Client: What is the starting design, and how does it sit on its target?

Consultant: It is a nanobody against a winged helix DNA-binding domain-containing protein from Microbacterium. The structures and binding effects described here may be plausible, but all are computed rather than measured.

Target: MNGTTWLSGANADSPRVSPVHRVRLAPAAARLWRVVAPDGRVIGHLQALGDGPSVRWVAKRFHVASRAFRELGEFWSADDAVQSLLFAR

Starting nanobody: QVQLVESGGGLVQAGGSLRLSCTASGYPFSLLGFAWYRQAPGKERELVAAIAISGSTKYADSVKGRFTISRDNTKNTVSLQMDSLKPEDTAVYYCNALAPRSPPLSKREFWGQGTQVTVSS

The two are predicted to dock like this:
Amino acid sequence: MNGTTWLSGANADSPRVSPVHRVRLAPAAARLWRVVAPDGRVIGHLQALGDGPSVRWVAKRFHVASRAFRELGEFWSADDAVQSLLFAR
Amino acid sequence: QVQLVESGGGLVQAGGSLRLSCTASGYPFSLLGFAWYRQAPGKERELVAAIAISGSTKYADSVKGRFTISRDNTKNTVSLQMDSLKPEDTAVYYCNALAPRSPPLSKREFWGQGTQVTVSS
């Protein structure tokens, strides 16, 4: 994520994740993206907290059974956050 | 509960080197992200370097090219190699861990007690 200027929700400002994950990041709000699977399903959200080298990435998932968002954790890279969403079944 | 223990601090002349180490216990080491922060007297704590679960790294601009963060998952150790030290690097250095899941942990962020680094001119 080096060289990122302003995370405002524009595609040029989206965090970079490895194409190996085969996900798309769709802007939802300033500093918030939907993580979208190849079939179009939203598997979770990615949120940027802070700026510059201190930025952290929060992965969130909506659990239908409990009707609540659950944070999977805070990560130092967007890739780690996306990977947590993919491995959480 | 994640426990973090720092070592390797001390007094060093400007231009010298130190290596800080942080040993983590109480949670699987390979599932943690780590960082080193520092705090000089009268100043706010600031990030120095971070290392993701995947091993990718980030650095504060003031330390790029001089400091190197690394992790050894077999020894459960995170290290900060500090080269070309300057008096401005004088601070208490803290190890920080981020856990990606809360249960059974009571919090997601953990801190060591800190180790003093003093760089004399």

Numbering runs sequentially along each chain, without an antibody scheme. The binder's A35, Y37, L47, A50, A52, K58 and L98 surround W76, on a target loop. Binder I53 and S54 hydrogen-bond to D80 in a target helix. From CDR3, R108 and E109 form salt bridges with E71 and R56, respectively, on the target's strands.

Client: What does A35→M do in the binder's CDR1?

Consultant: The predicted effect is strongly negative. Alanine rests against target W76, whereas the methionine variant has no reliable binding pose. The longer side chain probably takes space the tryptophan needs.

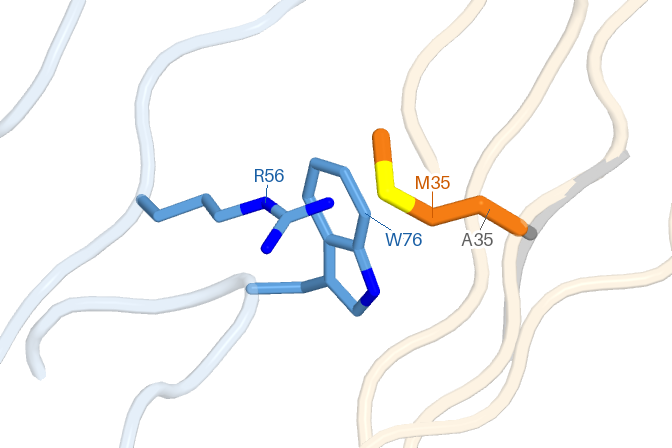
A35→M laid onto the parent's pose near target R56 and W76, with the old side chain gray, the new one orange and target residues blue. In every panel, a dashed line is a polar contact in that particular model; a bond that most other predictions lack is treated as absent in the text.

Client: And G33→S/I53→R, in CDR1 and CDR2?

Consultant: The pair is predicted to be highly deleterious. In the parent, G33 grazes target W76, and I53 lies against target F75 and D80. No convincing complex emerges, and this variant alone cannot say which mutation is responsible.

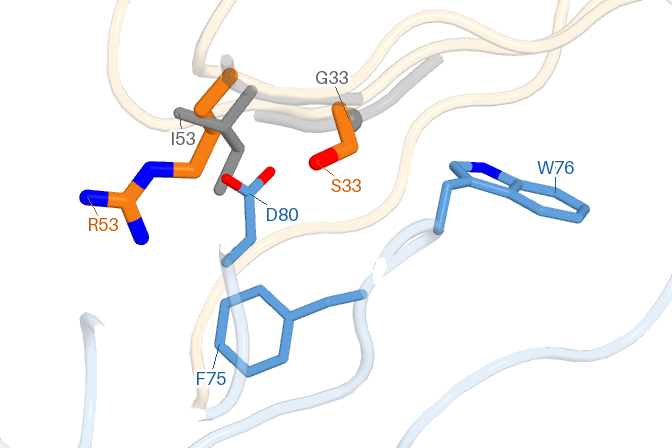
G33→S/I53→R with target F75, W76 and D80.

Client: What about Y59→N in CDR2?

Consultant: It is predicted to be neutral. Either side chain only brushes target P53, so the aromatic ring seems to add little.

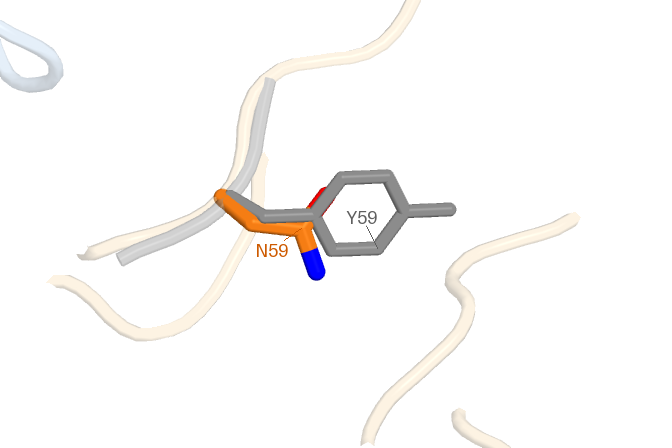
Y59→N, with no target residue close enough to be drawn.

Client: What does I53→R do alone?

Consultant: The predicted effect is about nil. Arginine keeps the packing and backbone hydrogen bond with target D80 but gives up F75. Binder S54 loses its backbone bond to D80, while binder R101 gains contact with target L72, perhaps in compensation. This points to G33→S as the trouble in the earlier pair.

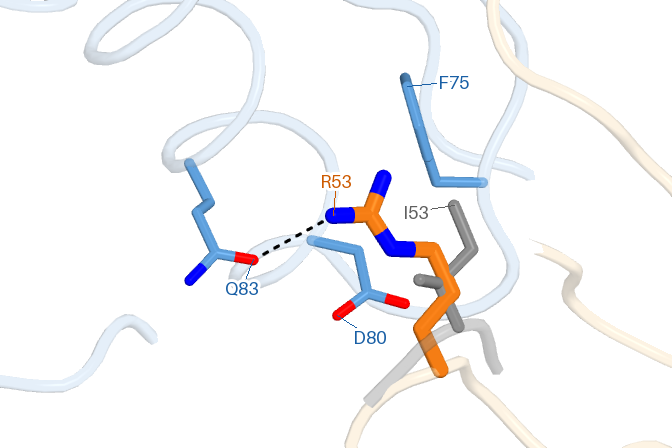
I53→R with target F75, D80 and Q83.

Client: How does S54→D/E109→W, in CDR2 and CDR3, fare?

Consultant: The predicted effect is very negative, with no dependable pose. Aspartate would put a negative charge beside target D80, where serine hydrogen-bonds, and tryptophan cannot keep the salt bridge to target R56. Either could be costly.

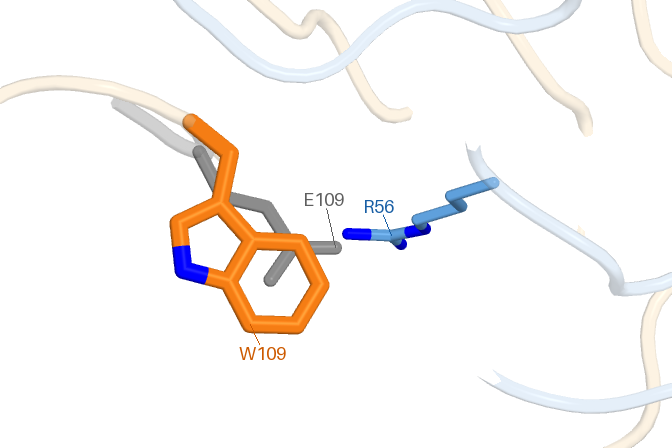
E109→W laid onto the parent's pose, with target R56.

Client: What happens with L98→F in CDR3?

Consultant: This is predicted to be strongly deleterious. Leucine fits among target R56, E74 and W76, but with phenylalanine the binder finds no clear placement. Both are hydrophobic, so the rigid ring's size and shape are the likely problem.

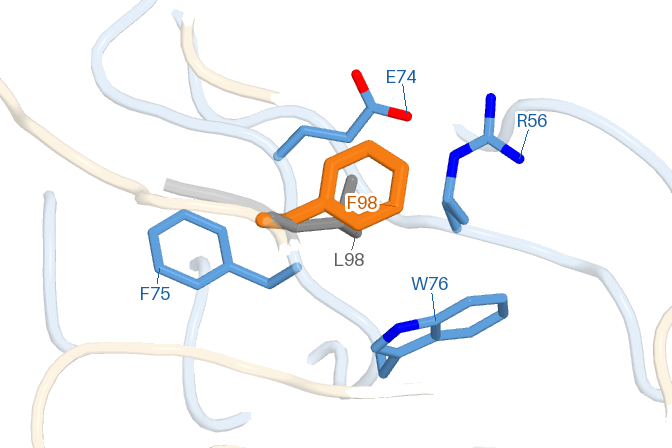
L98→F with target R56, E74, F75 and W76.

Client: And A52→N in CDR2?

Consultant: Its predicted effect is sharply negative. Alanine touches target W76, and no credible pose remains once it is replaced. A larger, polar group may fit poorly beside that ring.

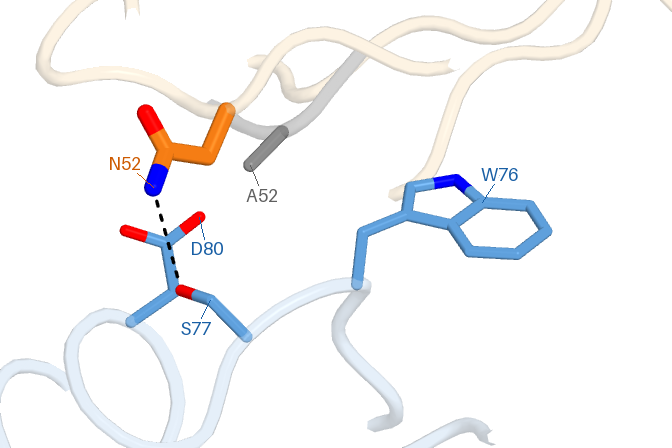
A52→N with target W76, S77 and D80.

Client: What about L98→Y?

Consultant: Tyrosine is predicted to be highly deleterious. Leucine's packing on target R56, E74 and W76 gives way to an uncertain pose, as with phenylalanine, again suggesting too little room for a ring.

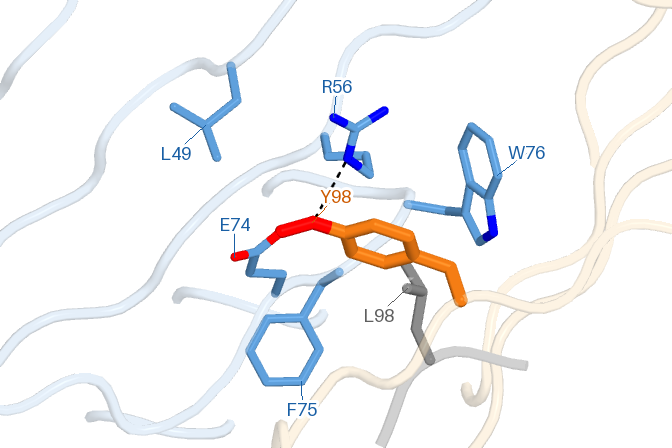
L98→Y with target R56, E74, F75 and W76.

Client: How about A52→G/S54→T?

Consultant: Together they have a large negative predicted effect and leave the placement unresolved. Glycine removes the methyl group that meets target W76, while threonine's branch might disturb the hydrogen bonds to target D80. Their shares cannot be separated.

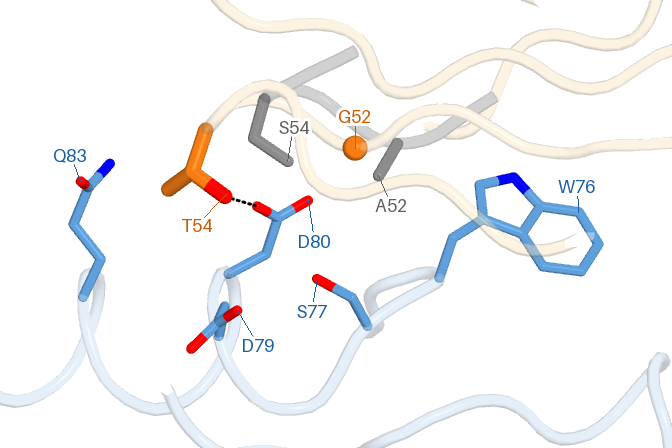
A52→G/S54→T with target W76, S77, D79 and D80.

Client: What does P100→D/R108→K do in CDR3?

Consultant: The predicted effect is negative. Proline skims target L72 and G73, whereas aspartate lies against target F75. Lysine keeps the salt bridge to target E71 and adds packing on E74. These contacts don't explain the decline, though losing proline may loosen the loop.

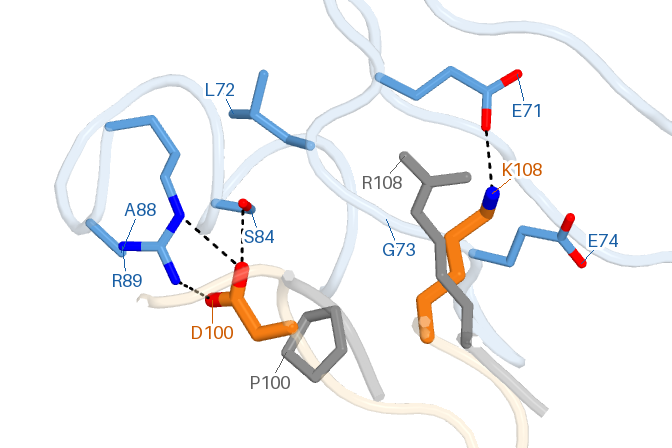
P100→D/R108→K with target E71, L72, G73 and E74.

Client: And S54→Q?

Consultant: It is predicted to be beneficial. Glutamine keeps serine's side-chain and backbone hydrogen bonds to target D80 and adds one to the backbone of target D79. Its longer, uncharged amide seems well suited to this acidic stretch of helix. This variant becomes the parent.

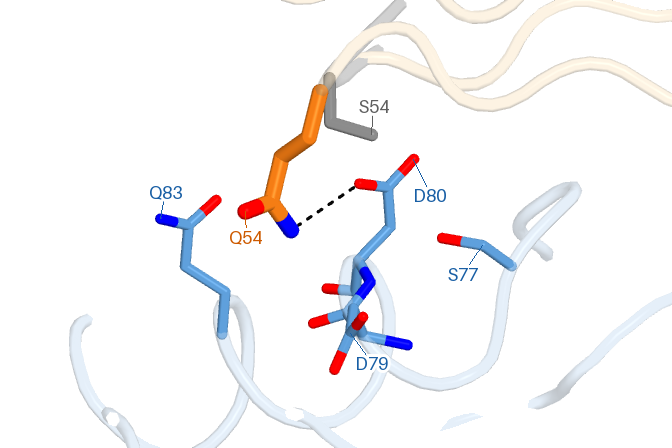
S54→Q with target S77, D79, D80 and Q83.

Client: What about G33→S/Q54→S?

Consultant: The predicted effect is strongly negative. Restoring serine at 54 gives up the residue that reaches target D79, and no trustworthy pose remains. The sequence is simply the starting design plus G33→S, so that mutation appears harmful in itself. Glycine may allow a close approach to target W76, or a backbone shape that serine disfavors.

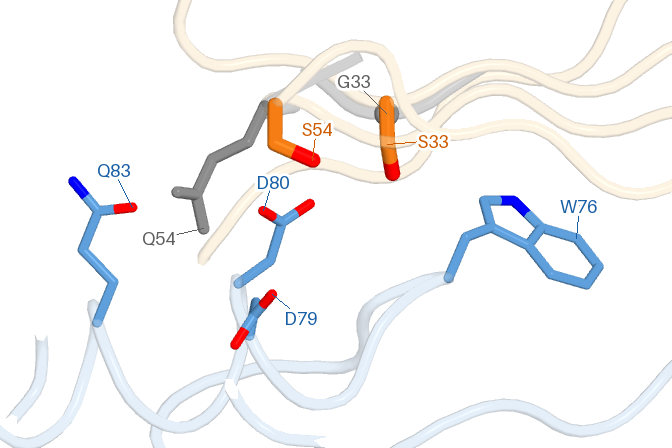
G33→S/Q54→S with target W76, D79 and D80.

Client: How does K58→M in CDR2 fare?

Consultant: It is predicted to be severely deleterious. In the parent, lysine lies along target W76 and hydrogen-bonds to the backbone of target P53, V55 and W76. Methionine has a similar shape but cannot donate those bonds, which may be why no stable placement is found.

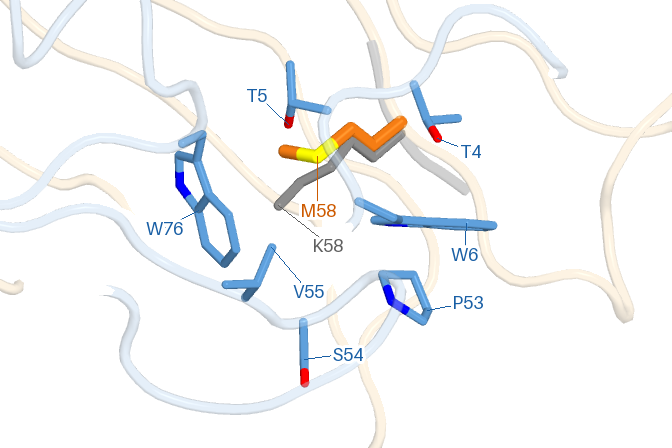
K58→M with target P53, S54, V55 and W76.

Client: And G33→S/F34→Y, both in CDR1?

Consultant: Here the predicted effect is very negative, although a pose survives. Both positions still just graze target W76, but binder L47 loses its packing on target P53, and binder A52 on W76. The binder may sit slightly differently; tyrosine's own role is unclear.

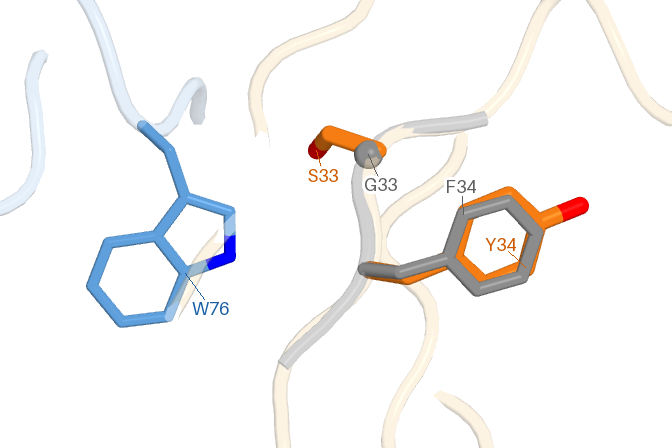
G33→S/F34→Y with target W76.

Client: What does S106→T/R108→V do in CDR3?

Consultant: The predicted effect is positive. Position 106 has no lasting target contact either way. Valine trades arginine's salt bridge with target E71 for packing on target E74, and binder R101 takes over the bridge, though binder A52 no longer packs on target W76. The loop may settle better this way, but neither mutation can be credited alone. Both pass into the new parent.

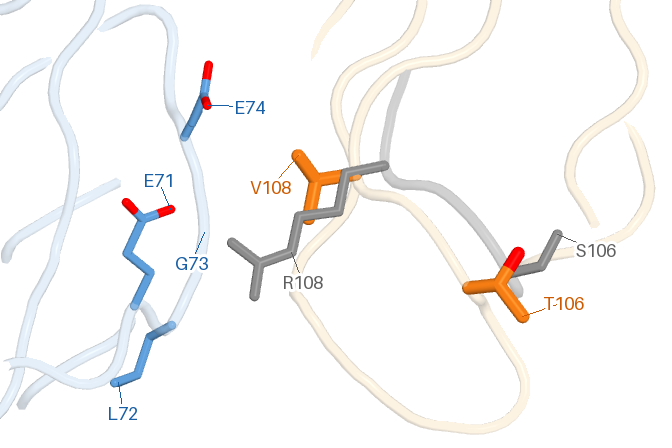
S106→T/R108→V with target E71, L72, G73 and E74.

Client: What about A35→D/K58→R?

Consultant: This combination is predicted to be strongly deleterious, and its pose is unreliable. Aspartate would bury a charge against target W76, where alanine packs. Arginine stays positive, but its broad tip may not reproduce lysine's bonds to the target backbone. Either or both could be responsible.

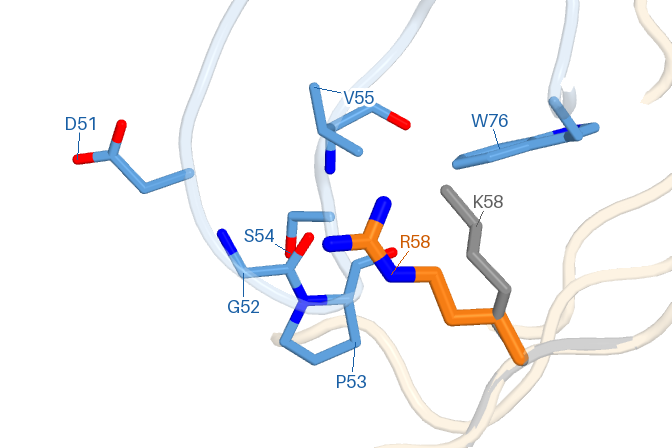
K58→R laid onto the parent's pose, with target P53, S54, V55 and W76.

Client: And A50→Y in CDR2?

Consultant: A large negative effect is predicted. Tyrosine still packs on target W76, but binder K58 loses its hydrogen bonds to the backbone of target P53, V55 and W76. The ring probably crowds the lysine out of position.

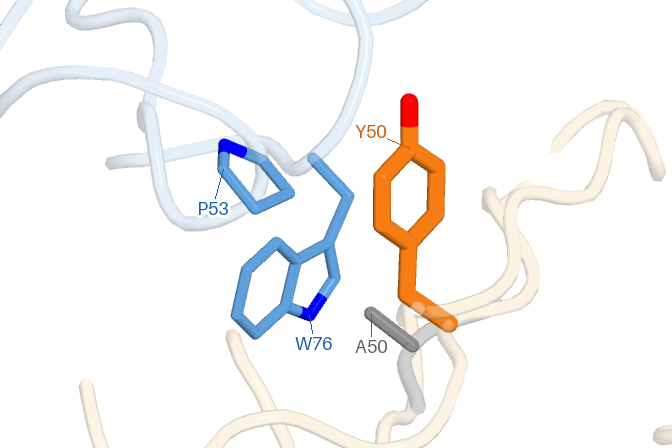
A50→Y with target P53 and W76.

Client: How does F34→W/R101→I, in CDR1 and CDR3, compare?

Consultant: It is predicted to be deleterious. Position 34 remains marginal to target W76. Isoleucine keeps the backbone-to-backbone hydrogen bond with target L72 and packs along E71, L72 and G73, but the salt bridge to E71 goes. That loss is a plausible cause, though the bulkier tryptophan may contribute.

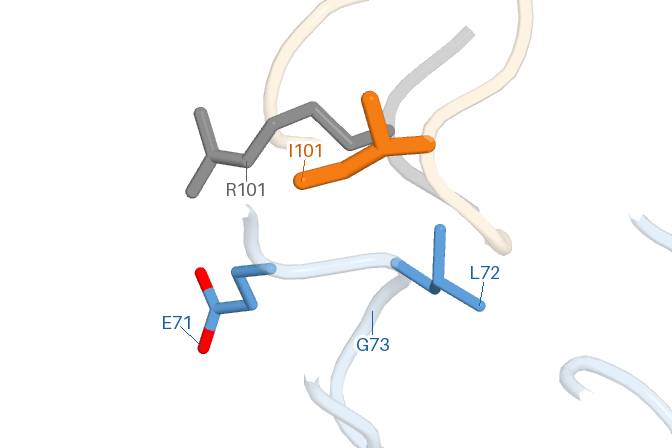
R101→I with target E71, L72 and G73.

Client: What about F34→Y/L98→Y?

Consultant: The predicted effect is heavily negative, with no convincing pose. The parent's F34 hardly meets the target, whereas its L98 nestles among target R56, E74, F75 and W76. Given the earlier result for L98→Y alone, that mutation could be enough to account for it.

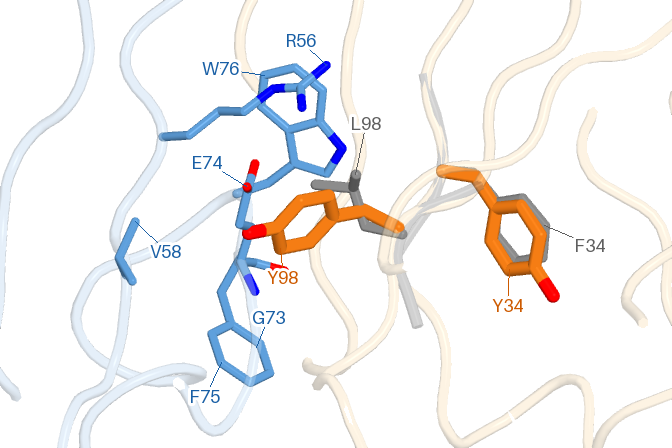
F34→Y/L98→Y laid onto the parent's pose, with target R56, E74, F75 and W76.

Client: Which design comes out best overall?

Consultant: The one carrying S54→Q/S106→T/R108→V. It is predicted to bind far better than the starting design, although its modelled interface is only moderately certain.

Final nanobody: QVQLVESGGGLVQAGGSLRLSCTASGYPFSLLGFAWYRQAPGKERELVAAIAIQGSTKYADSVKGRFTISRDNTKNTVSLQMDSLKPEDTAVYYCNALAPRSPPLTKVEFWGQGTQVTVSS

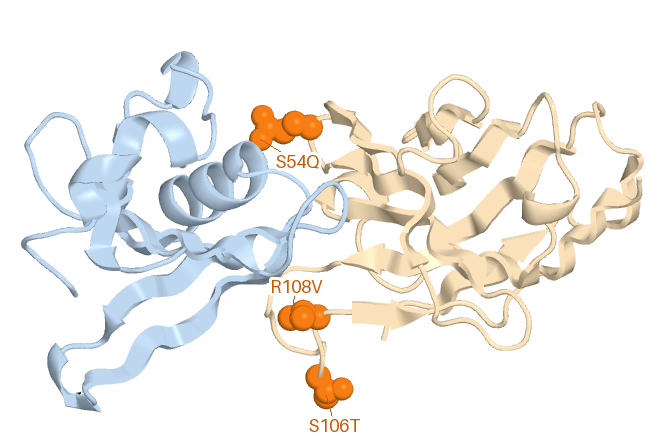
The final complex, with the target pale blue, the binder pale orange and side chains that differ from the start shown as orange spheres.

Client: So what does this target want from a binder?

Consultant: The predictions favor a close fit around target W76, with small residues at binder positions 35, 50 and 52, glycine at 33, leucine at 98, and lysine at 58 to bond with the target backbone. Framework Y37 and L47 complete that pocket, though neither is varied here.

At the target's D79 and D80, they favor glutamine at binder position 54, while 53 accepts isoleucine or arginine. Along the target's strands, the best design pairs binder R101 with E71 and E109 with R56, and rests V108 on E74.

They argue against added bulk or polarity around target W76, aromatic rings at binder position 98 and loss of the lysine at 58. Less certainly, since those mutations come in pairs, they discourage placing an acid beside target D80 or leaving target E71 or R56 without an oppositely charged partner.